# Side-chain swaps in a minibinder against protease inhibitor Inh

A phenylalanine lay exposed on a strand of protease inhibitor Inh from Sphingomonadales, forming a hydrophobic patch with a nearby methionine and isoleucine. A 69-residue helical minibinder covered this patch with its second and third helices. All structures and binding effects here were computed, and none was measured.

Target sequence: MAGATSGQVSEAPDAVPSVESSWFEGRWTFADENCDLPSNWTLIGGGNFVSEDLTGTWQWDGEKLVLNLVDLALDEETGEAGGRFQMEGPVMVVGSDQITLFVEPDIYILNRCPS

Starting binder: LSRKFYEEADKLIKEAEKLVAELEKKYGKEALETKSLKTILSFFKKNMNEKAFEVLKEYIEYVKALLAQ

A model of the two together, with the target as the first chain:
């Protein structure tokens, strides 16, 4: 039962922390995969993104996670490297180790891999 | 999507809106959980599908547990 009392009068920024860009650093796996796969996403401090099939950059602007990526797989029809593309959207954070990235209309659930 | 799905979605949306208000009062508008619930709720209203429904439903249970502490 939620109370109807006014208990939160202070706007103290330190009482409820926000997520810093560095919080996203590390290895992430999709929820239906495991941390032993080379396809896992690695978000490196300084903004580099690495995986087996994708390379590029990432940034957190306080509201959205933005990935600017190059698909490293060759297109079997053309023989050319894959195109450049962007994934961006807001993030839902669950605890310390899970995010849900919303790239409308898609949902990507990622778990932080242990260090 | 069925009429039953949309009826359940409406209930879920209203429940989530109440929980946003509770989170804002207890933890503030900038709290991680407040922003997260607003995010999935906004997404669900715009992209009303079964996967988004389940994600919102599970987060609502997480928030209820958090508020009960």
């Amino acid at each position: 039962m939620a109370g109807a009392t006014s208990g939160q009068v202070s706007e103290a920024p330190d009482a409820v922390p926000s997520v810093e860009s560095s919080w996203f650093e590390g290895r992430w796996t999709f929820a239906d995969e495991n941390c032993d796969l080379p396809s896992n996403w690695t978000l490196i401090g300084g903004g580099n993104f690495v995986s087996e099939d994708l390379t590029g950059t990432w940034q957190w602007d306080g509201e959205k996670l933005v990935l600017n990526l190059v698909d490293l797989a060759l297109d079997e029809e053309t023989g050319e490297a894959g195109g450049r593309f962007q994934m961006e959207g807001p993030v839902m954070v669950v605890g310390s180790d899970q995010i849900t990235l919303f790239v409308e209309p898609d949902i990507y659930i990622l778990n932080r891999c242990p260090s | 999507l069925s009429r039953k799905f949309y009826e359940e979605a409406d209930k879920l949306i209203k429940e989530a809106e109440k929980l946003v208000a509770e989170l804002e009062k207890k933890y503030g508008k900038e709290a991680l959980e407040t922003k997260s619930l607003k995010t999935i709720l906004s997404f669900f209203k715009k992209n009303m599908n079964e996967k988004a429904f389940e994600v919102l439903k599970e987060y609502i249970e997480y928030v209820k547990a958090l508020l009960a502490q």

Every swap was made in the binder. Each mutant was built on, and compared with, the incumbent, the best design up to that point.

## K51G

Predicted binding verdict, K51G in the binder: worsened. Lys51 on helix 3 had rested against target Ile107 and hydrogen-bonded to its backbone. The mutant could not be placed reliably on the target. Glycine has no side chain to offer and tends to loosen helices, and either could have mattered.

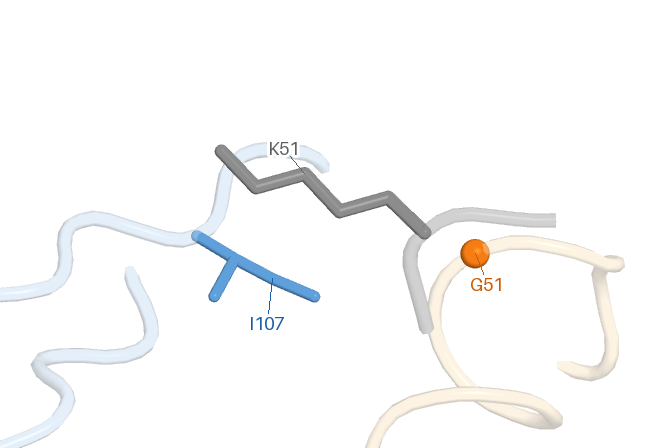
K51G beside target Ile107, with the old side chain gray, the new one orange and the target blue. Each close-up shows one of several predicted models, with close polar atoms joined by dashes; only those that persist from model to model count as bonds in the text.

## L32F and N47D

The L32F and N47D swaps together sharply reduced predicted affinity. Leu32 on helix 2 had touched target Val19 and Val93, while the binder's loop residue Asn47 had hydrogen-bonded to target Glu104. No dependable pose emerged. Aspartate may have repelled the glutamate, but its effect could not be separated from the phenylalanine's bulk.

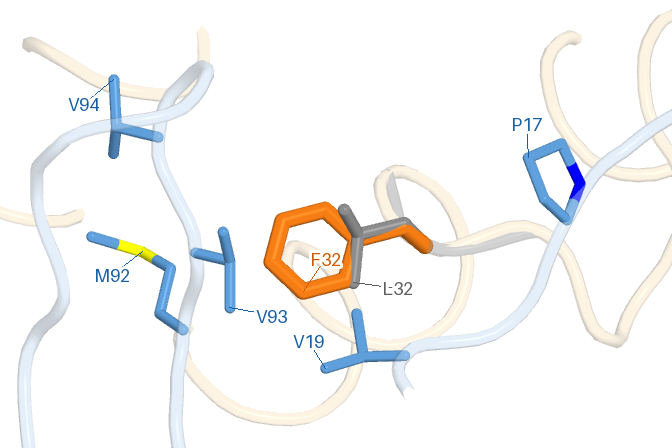
L32F laid onto the earlier pose, near target Val19 and Val93.

## F43I and N47F

Versus the incumbent, the F43I and N47F mutant was predicted to bind far more weakly. Phe43 on helix 2 had nestled among target Phe102, Glu104, Pro105 and Ile107. The new pose was uncertain. Isoleucine probably covered less of that surface, and Phe47 could not reproduce asparagine's hydrogen bond.

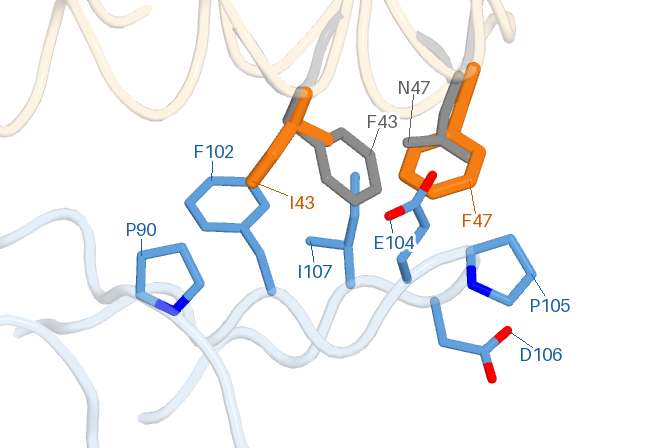
F43I and N47F laid onto the earlier pose, near target Phe102, Glu104 and Ile107.

## Y59L

The computed verdict on Y59L was that binding worsened. Tyr59 on helix 3 had lain against target Met92 and Val94 and hydrogen-bonded to the Val93 backbone. Leucine, which gave no settled pose, is shorter and lacks a hydroxyl, so hydrophobicity alone seemed insufficient here.

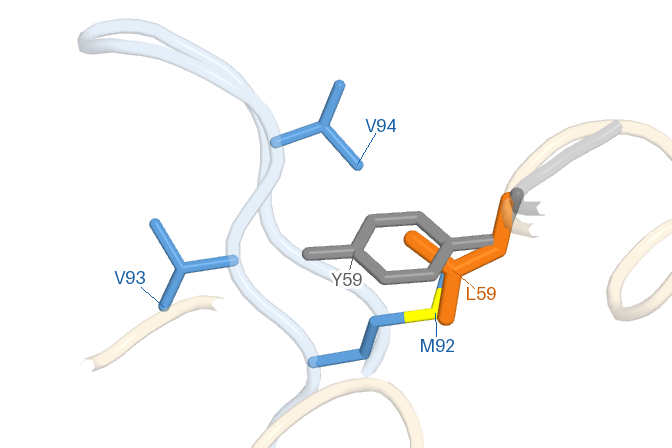
Y59L laid onto the earlier pose, beside target Met92, Val93 and Val94.

## S36V and Y62S

Combining S36V with Y62S greatly reduced modelled affinity. Ser36 on helix 2 had touched target Met92 and hydrogen-bonded to the Val93 backbone, and Tyr62 on helix 3 had covered target Val94. The complex became ill-defined, perhaps through losing serine's hydroxyl, tyrosine's ring or both.

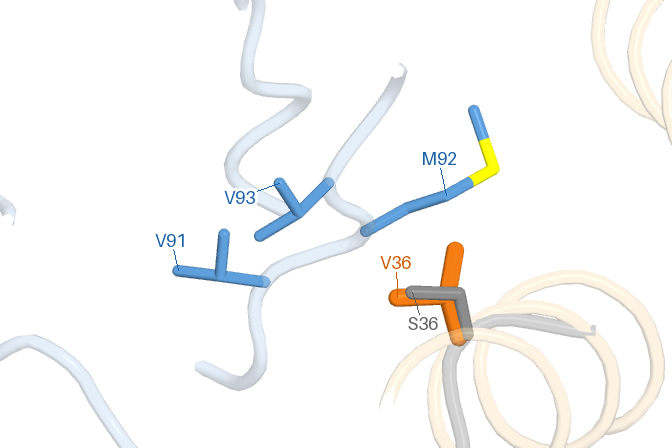
S36V laid onto the earlier pose, beside target Met92 and Val93.

## K35N and Y62M

Against the incumbent, the K35N and Y62M mutant was predicted to be the weaker binder. Lys35 on helix 2 had only grazed target Gly62, and asparagine found no lasting partner. Binder Met62 still met target Val94, as tyrosine had. These small contact changes did not explain the decline.

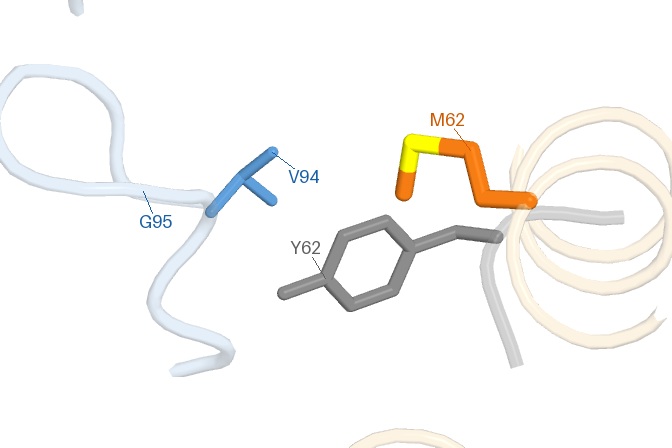
Y62M beside target Val94 and Gly95.

## Y59L and Y62Q

Predicted verdict on Y59L with Y62Q: binding worsened greatly. Both helix 3 rings that had covered target Val94 were gone, and no reliable pose remained. The drop exceeded that for Y59L alone, suggesting that binder Tyr62 supplied something glutamine could not.

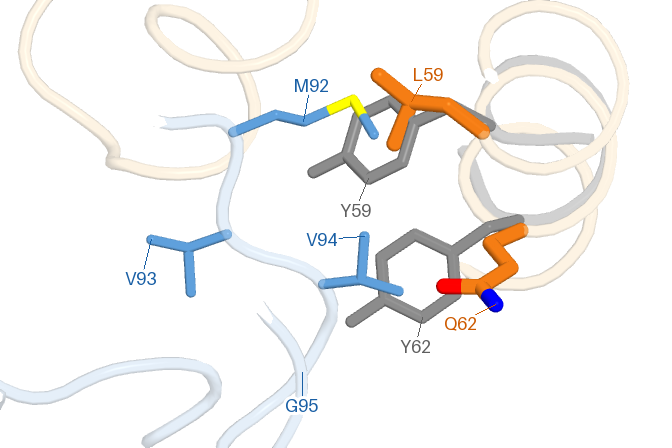
Y59L and Y62Q near target Met92, Val93 and Val94.

## F43Y and A52K

The F43Y and A52K swaps cut computed affinity steeply. The first added a hydroxyl to a closely surrounded ring. The second put a long, charged chain on helix 3, where Ala52 had just brushed target Ile107. Either might have suited the hydrophobic patch poorly, but the pose was too doubtful to tell.

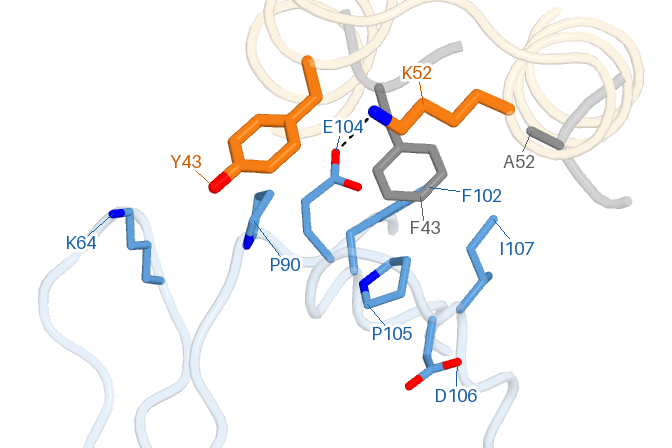
F43Y and A52K near target Phe102, Glu104 and Ile107.

## A52M

Compared with the incumbent, A52M was expected to bind more weakly. Alanine's slight contact with target Ile107 gave way to an uncertain pose. Since even an uncharged, hydrophobic replacement fared worse, binder position 52 probably had little spare room.

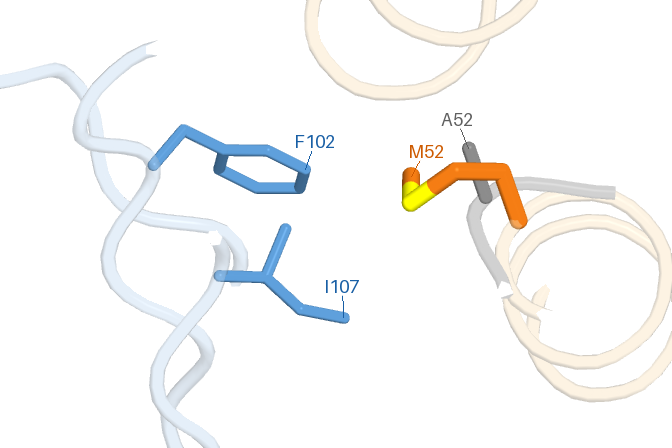
A52M beside target Phe102 and Ile107.

## N47L

Modelled binding verdict, N47L: worsened. Leucine roughly matches asparagine in size but lacks the amide for hydrogen bonding to target Glu104. The mutant had no convincing placement, consistent with this edge of the site preferring a polar partner.

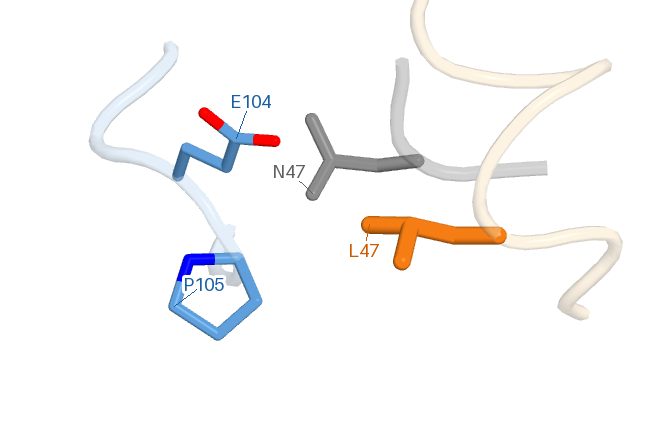
N47L beside target Glu104 and Pro105.

## K25A and Y59L

Pairing K25A with Y59L lowered predicted affinity. Lys25 on helix 1 had made no stable contact with the target, and the mutant's pose was unresolved. The outcome resembled Y59L alone, so losing tyrosine's hold on the target's Met92 strand was the simplest reading.

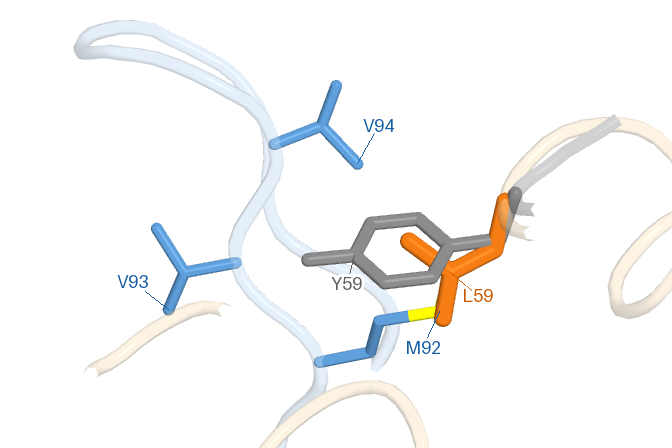
Y59L overlaid on the earlier pose, along target Met92, Val93 and Val94.

## I40L

Relative to the incumbent, I40L was computed to be the weaker binder. Ile40 on helix 2 had bridged target Met92 and Phe102, whereas leucine yielded no trustworthy pose. The two side chains differ only in branching, which suggested that shape mattered here.

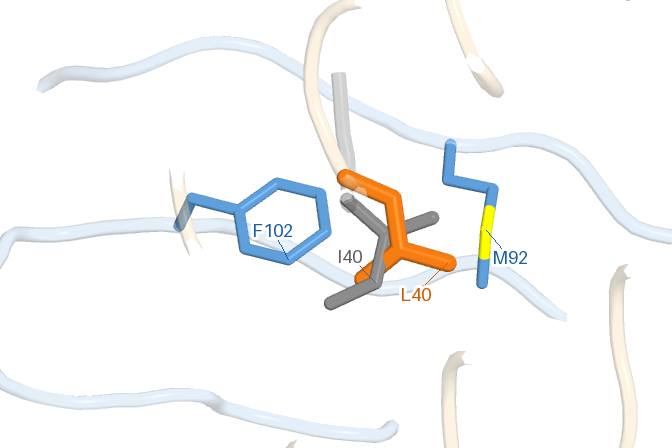
I40L beside target Met92 and Phe102.

## S36N

Predicted binding verdict, S36N: improved. Like serine, Asn36 touched target Met92 and hydrogen-bonded to the Val93 backbone. The longer amide may have reached the strand with better geometry, though the unchanged partners left the gain unexplained. This mutant became the incumbent, and S36N was carried forward.

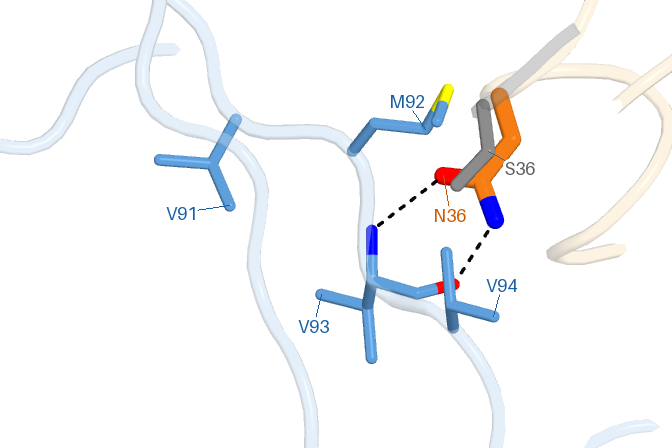
S36N beside target Met92 and Val93.

## N36L and N49I

The N36L and N49I swaps reduced expected affinity severely. Leucine removed the binder amide that had bonded to the backbone of target Val93, while Asn49, in a binder loop, had only skimmed target Pro105. The lost bond was a plausible cause, but paired swaps and an unreliable pose left the question open.

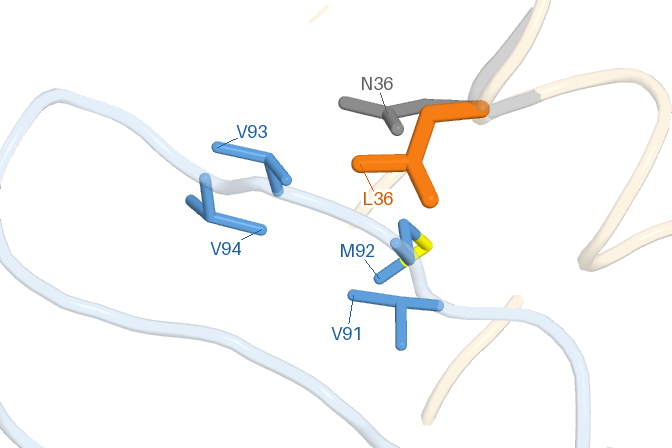
N36L laid onto the earlier pose, beside target Met92 and Val93.

## Y27W and N36M

Versus the incumbent, the Y27W and N36M mutant was modelled as a far weaker binder. On helix 1, Trp27 gave up tyrosine's faint contact with target Asp14. Binder Met36 still touched target Met92 but lost the Val93 hydrogen bond, and target Phe102 exchanged binder Thr39 for Val55. This again hinted that position 36 needed a polar group, without isolating it.

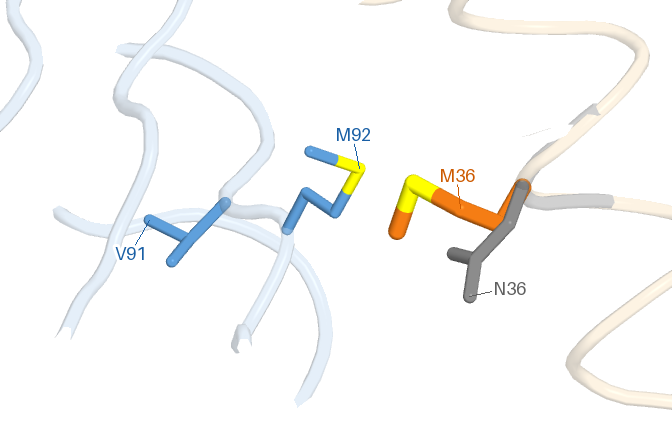
N36M near target Val91 and Met92, with the old binder laid onto the new pose.

## Y59F

The computed verdict on Y59F was that binding worsened. In this incumbent, Tyr59's steady contact was with target Met92, and phenylalanine kept it. The hydroxyl therefore seemed useful, although the contacts did not show why.

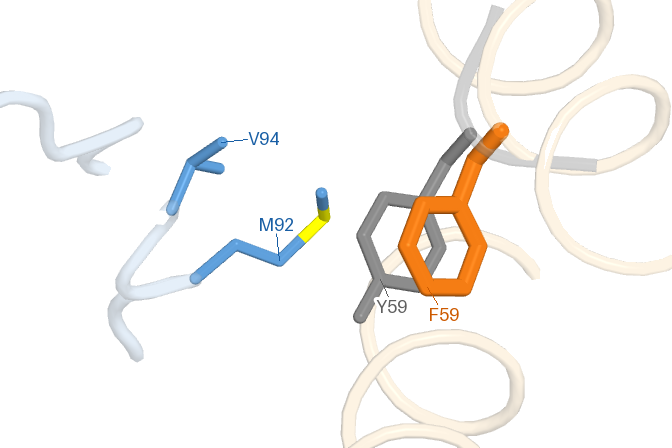
Y59F beside target Met92 and Val94.

## L32V and L37S

The L32V and L37S swaps, both on helix 2, greatly enhanced predicted affinity. In the incumbent, Leu32 had leaned on target Val16, whereas Val32 only grazed target Pro17, Ser18 and Gly62. Position 37 had no lasting target contact before or after.

The binder shifted on the site. Its Ile40 gained target Pro90, its Phe43 gained Asp106, and its Phe44 reached Phe102. Meanwhile, binder Asn36 and Ile40 left target Met92, and binder Thr39 left Phe102. The smaller side chains may have let helix 2 settle more favorably, though neither could be credited alone. Both joined S36N in the new incumbent.

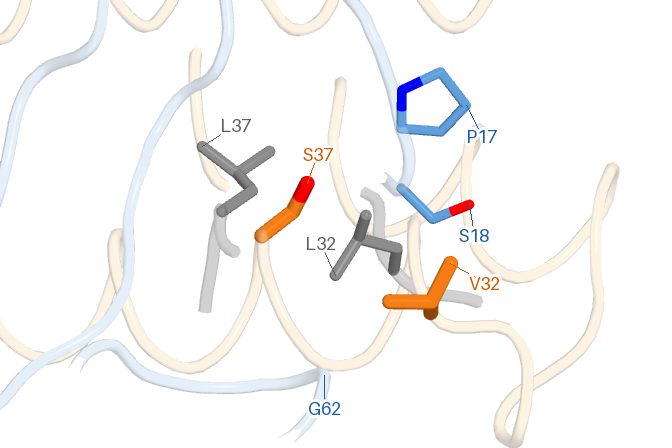
L32V and L37S with target Pro17, Ser18 and Gly62, the old binder laid onto the new pose.

## K46R

Against the new incumbent, K46R was predicted to bind about equally well. Lys46 on helix 2 had by then scarcely reached target Glu104, and arginine formed a salt bridge with it. Elsewhere, binder Ala65 lost target Pro13. The changes may have cancelled, or the exposed ion pair may have added little. The swap was not kept.

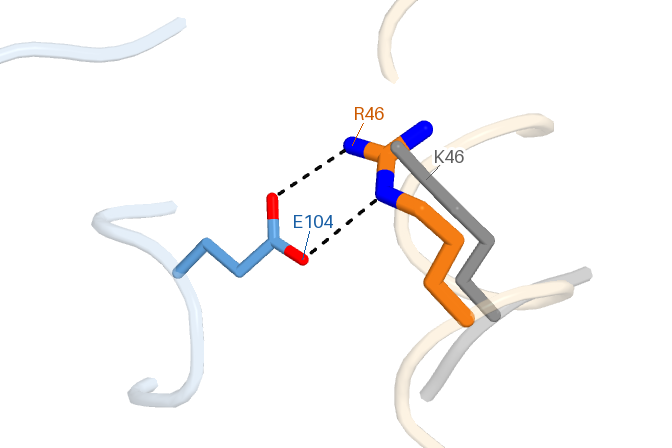
K46R beside target Glu104.

## I40D

Predicted binding verdict, I40D: greatly worsened. Ile40 had sat against target Pro90 and Phe102, and aspartate left no credible pose. Burying a carboxylate against those nonpolar rings would probably have stripped away its water with nothing in return.

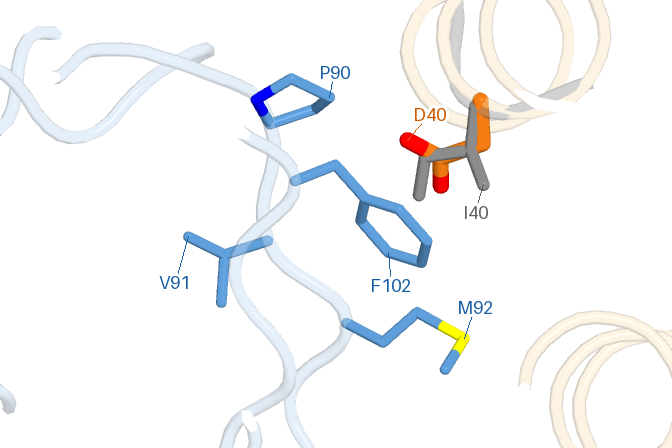
I40D laid onto the earlier pose, near target Pro90, Met92 and Phe102.

## The resulting design and what the target wanted

The best design overall carried L32V, S36N and L37S, and was predicted to bind far better than the start.

Final binder: LSRKFYEEADKLIKEAEKLVAELEKKYGKEAVETKNSKTILSFFKKNMNEKAFEVLKEYIEYVKALLAQ

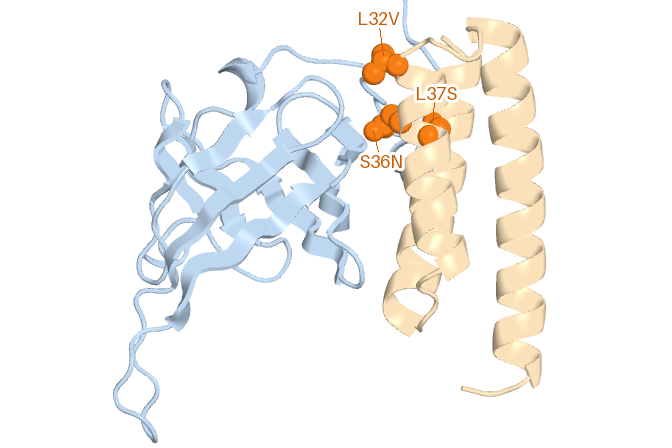
The final complex, with the target pale blue, the binder pale orange and the side chains changed from the start as orange spheres.

The predictions favored a closely fitted hydrophobic center, with binder Ile40, Phe43, Phe44 and Val55 gathered around target Phe102. They also favored tyrosines at binder positions 59 and 62. Both finally touched target Met92, and Tyr62 hydrogen-bonded to the backbones of target Val16 and Val93. The binder's C-terminal end lay along the target loop from Pro13 to Pro17.

At the rim, they favored polar side chains: binder Lys51 bonding to the backbone of target Ile107, and binder Asn47 beside target Glu104. Binder Lys35 also ended in a salt bridge with target Glu63. Asparagine did best at binder position 36, although it was not a prominent contact after the pose shifted. Smaller residues at 32 and 37 were favored as a pair.

The predictions argued against charge or altered branching at binder position 40, bulk at 52, glycine at 51, and leucine or phenylalanine at 59. Leucine at 47 also fared worse. Nonpolar residues at 36 and replacements for Phe43 or Tyr62 looked unfavorable too, though only in paired swaps.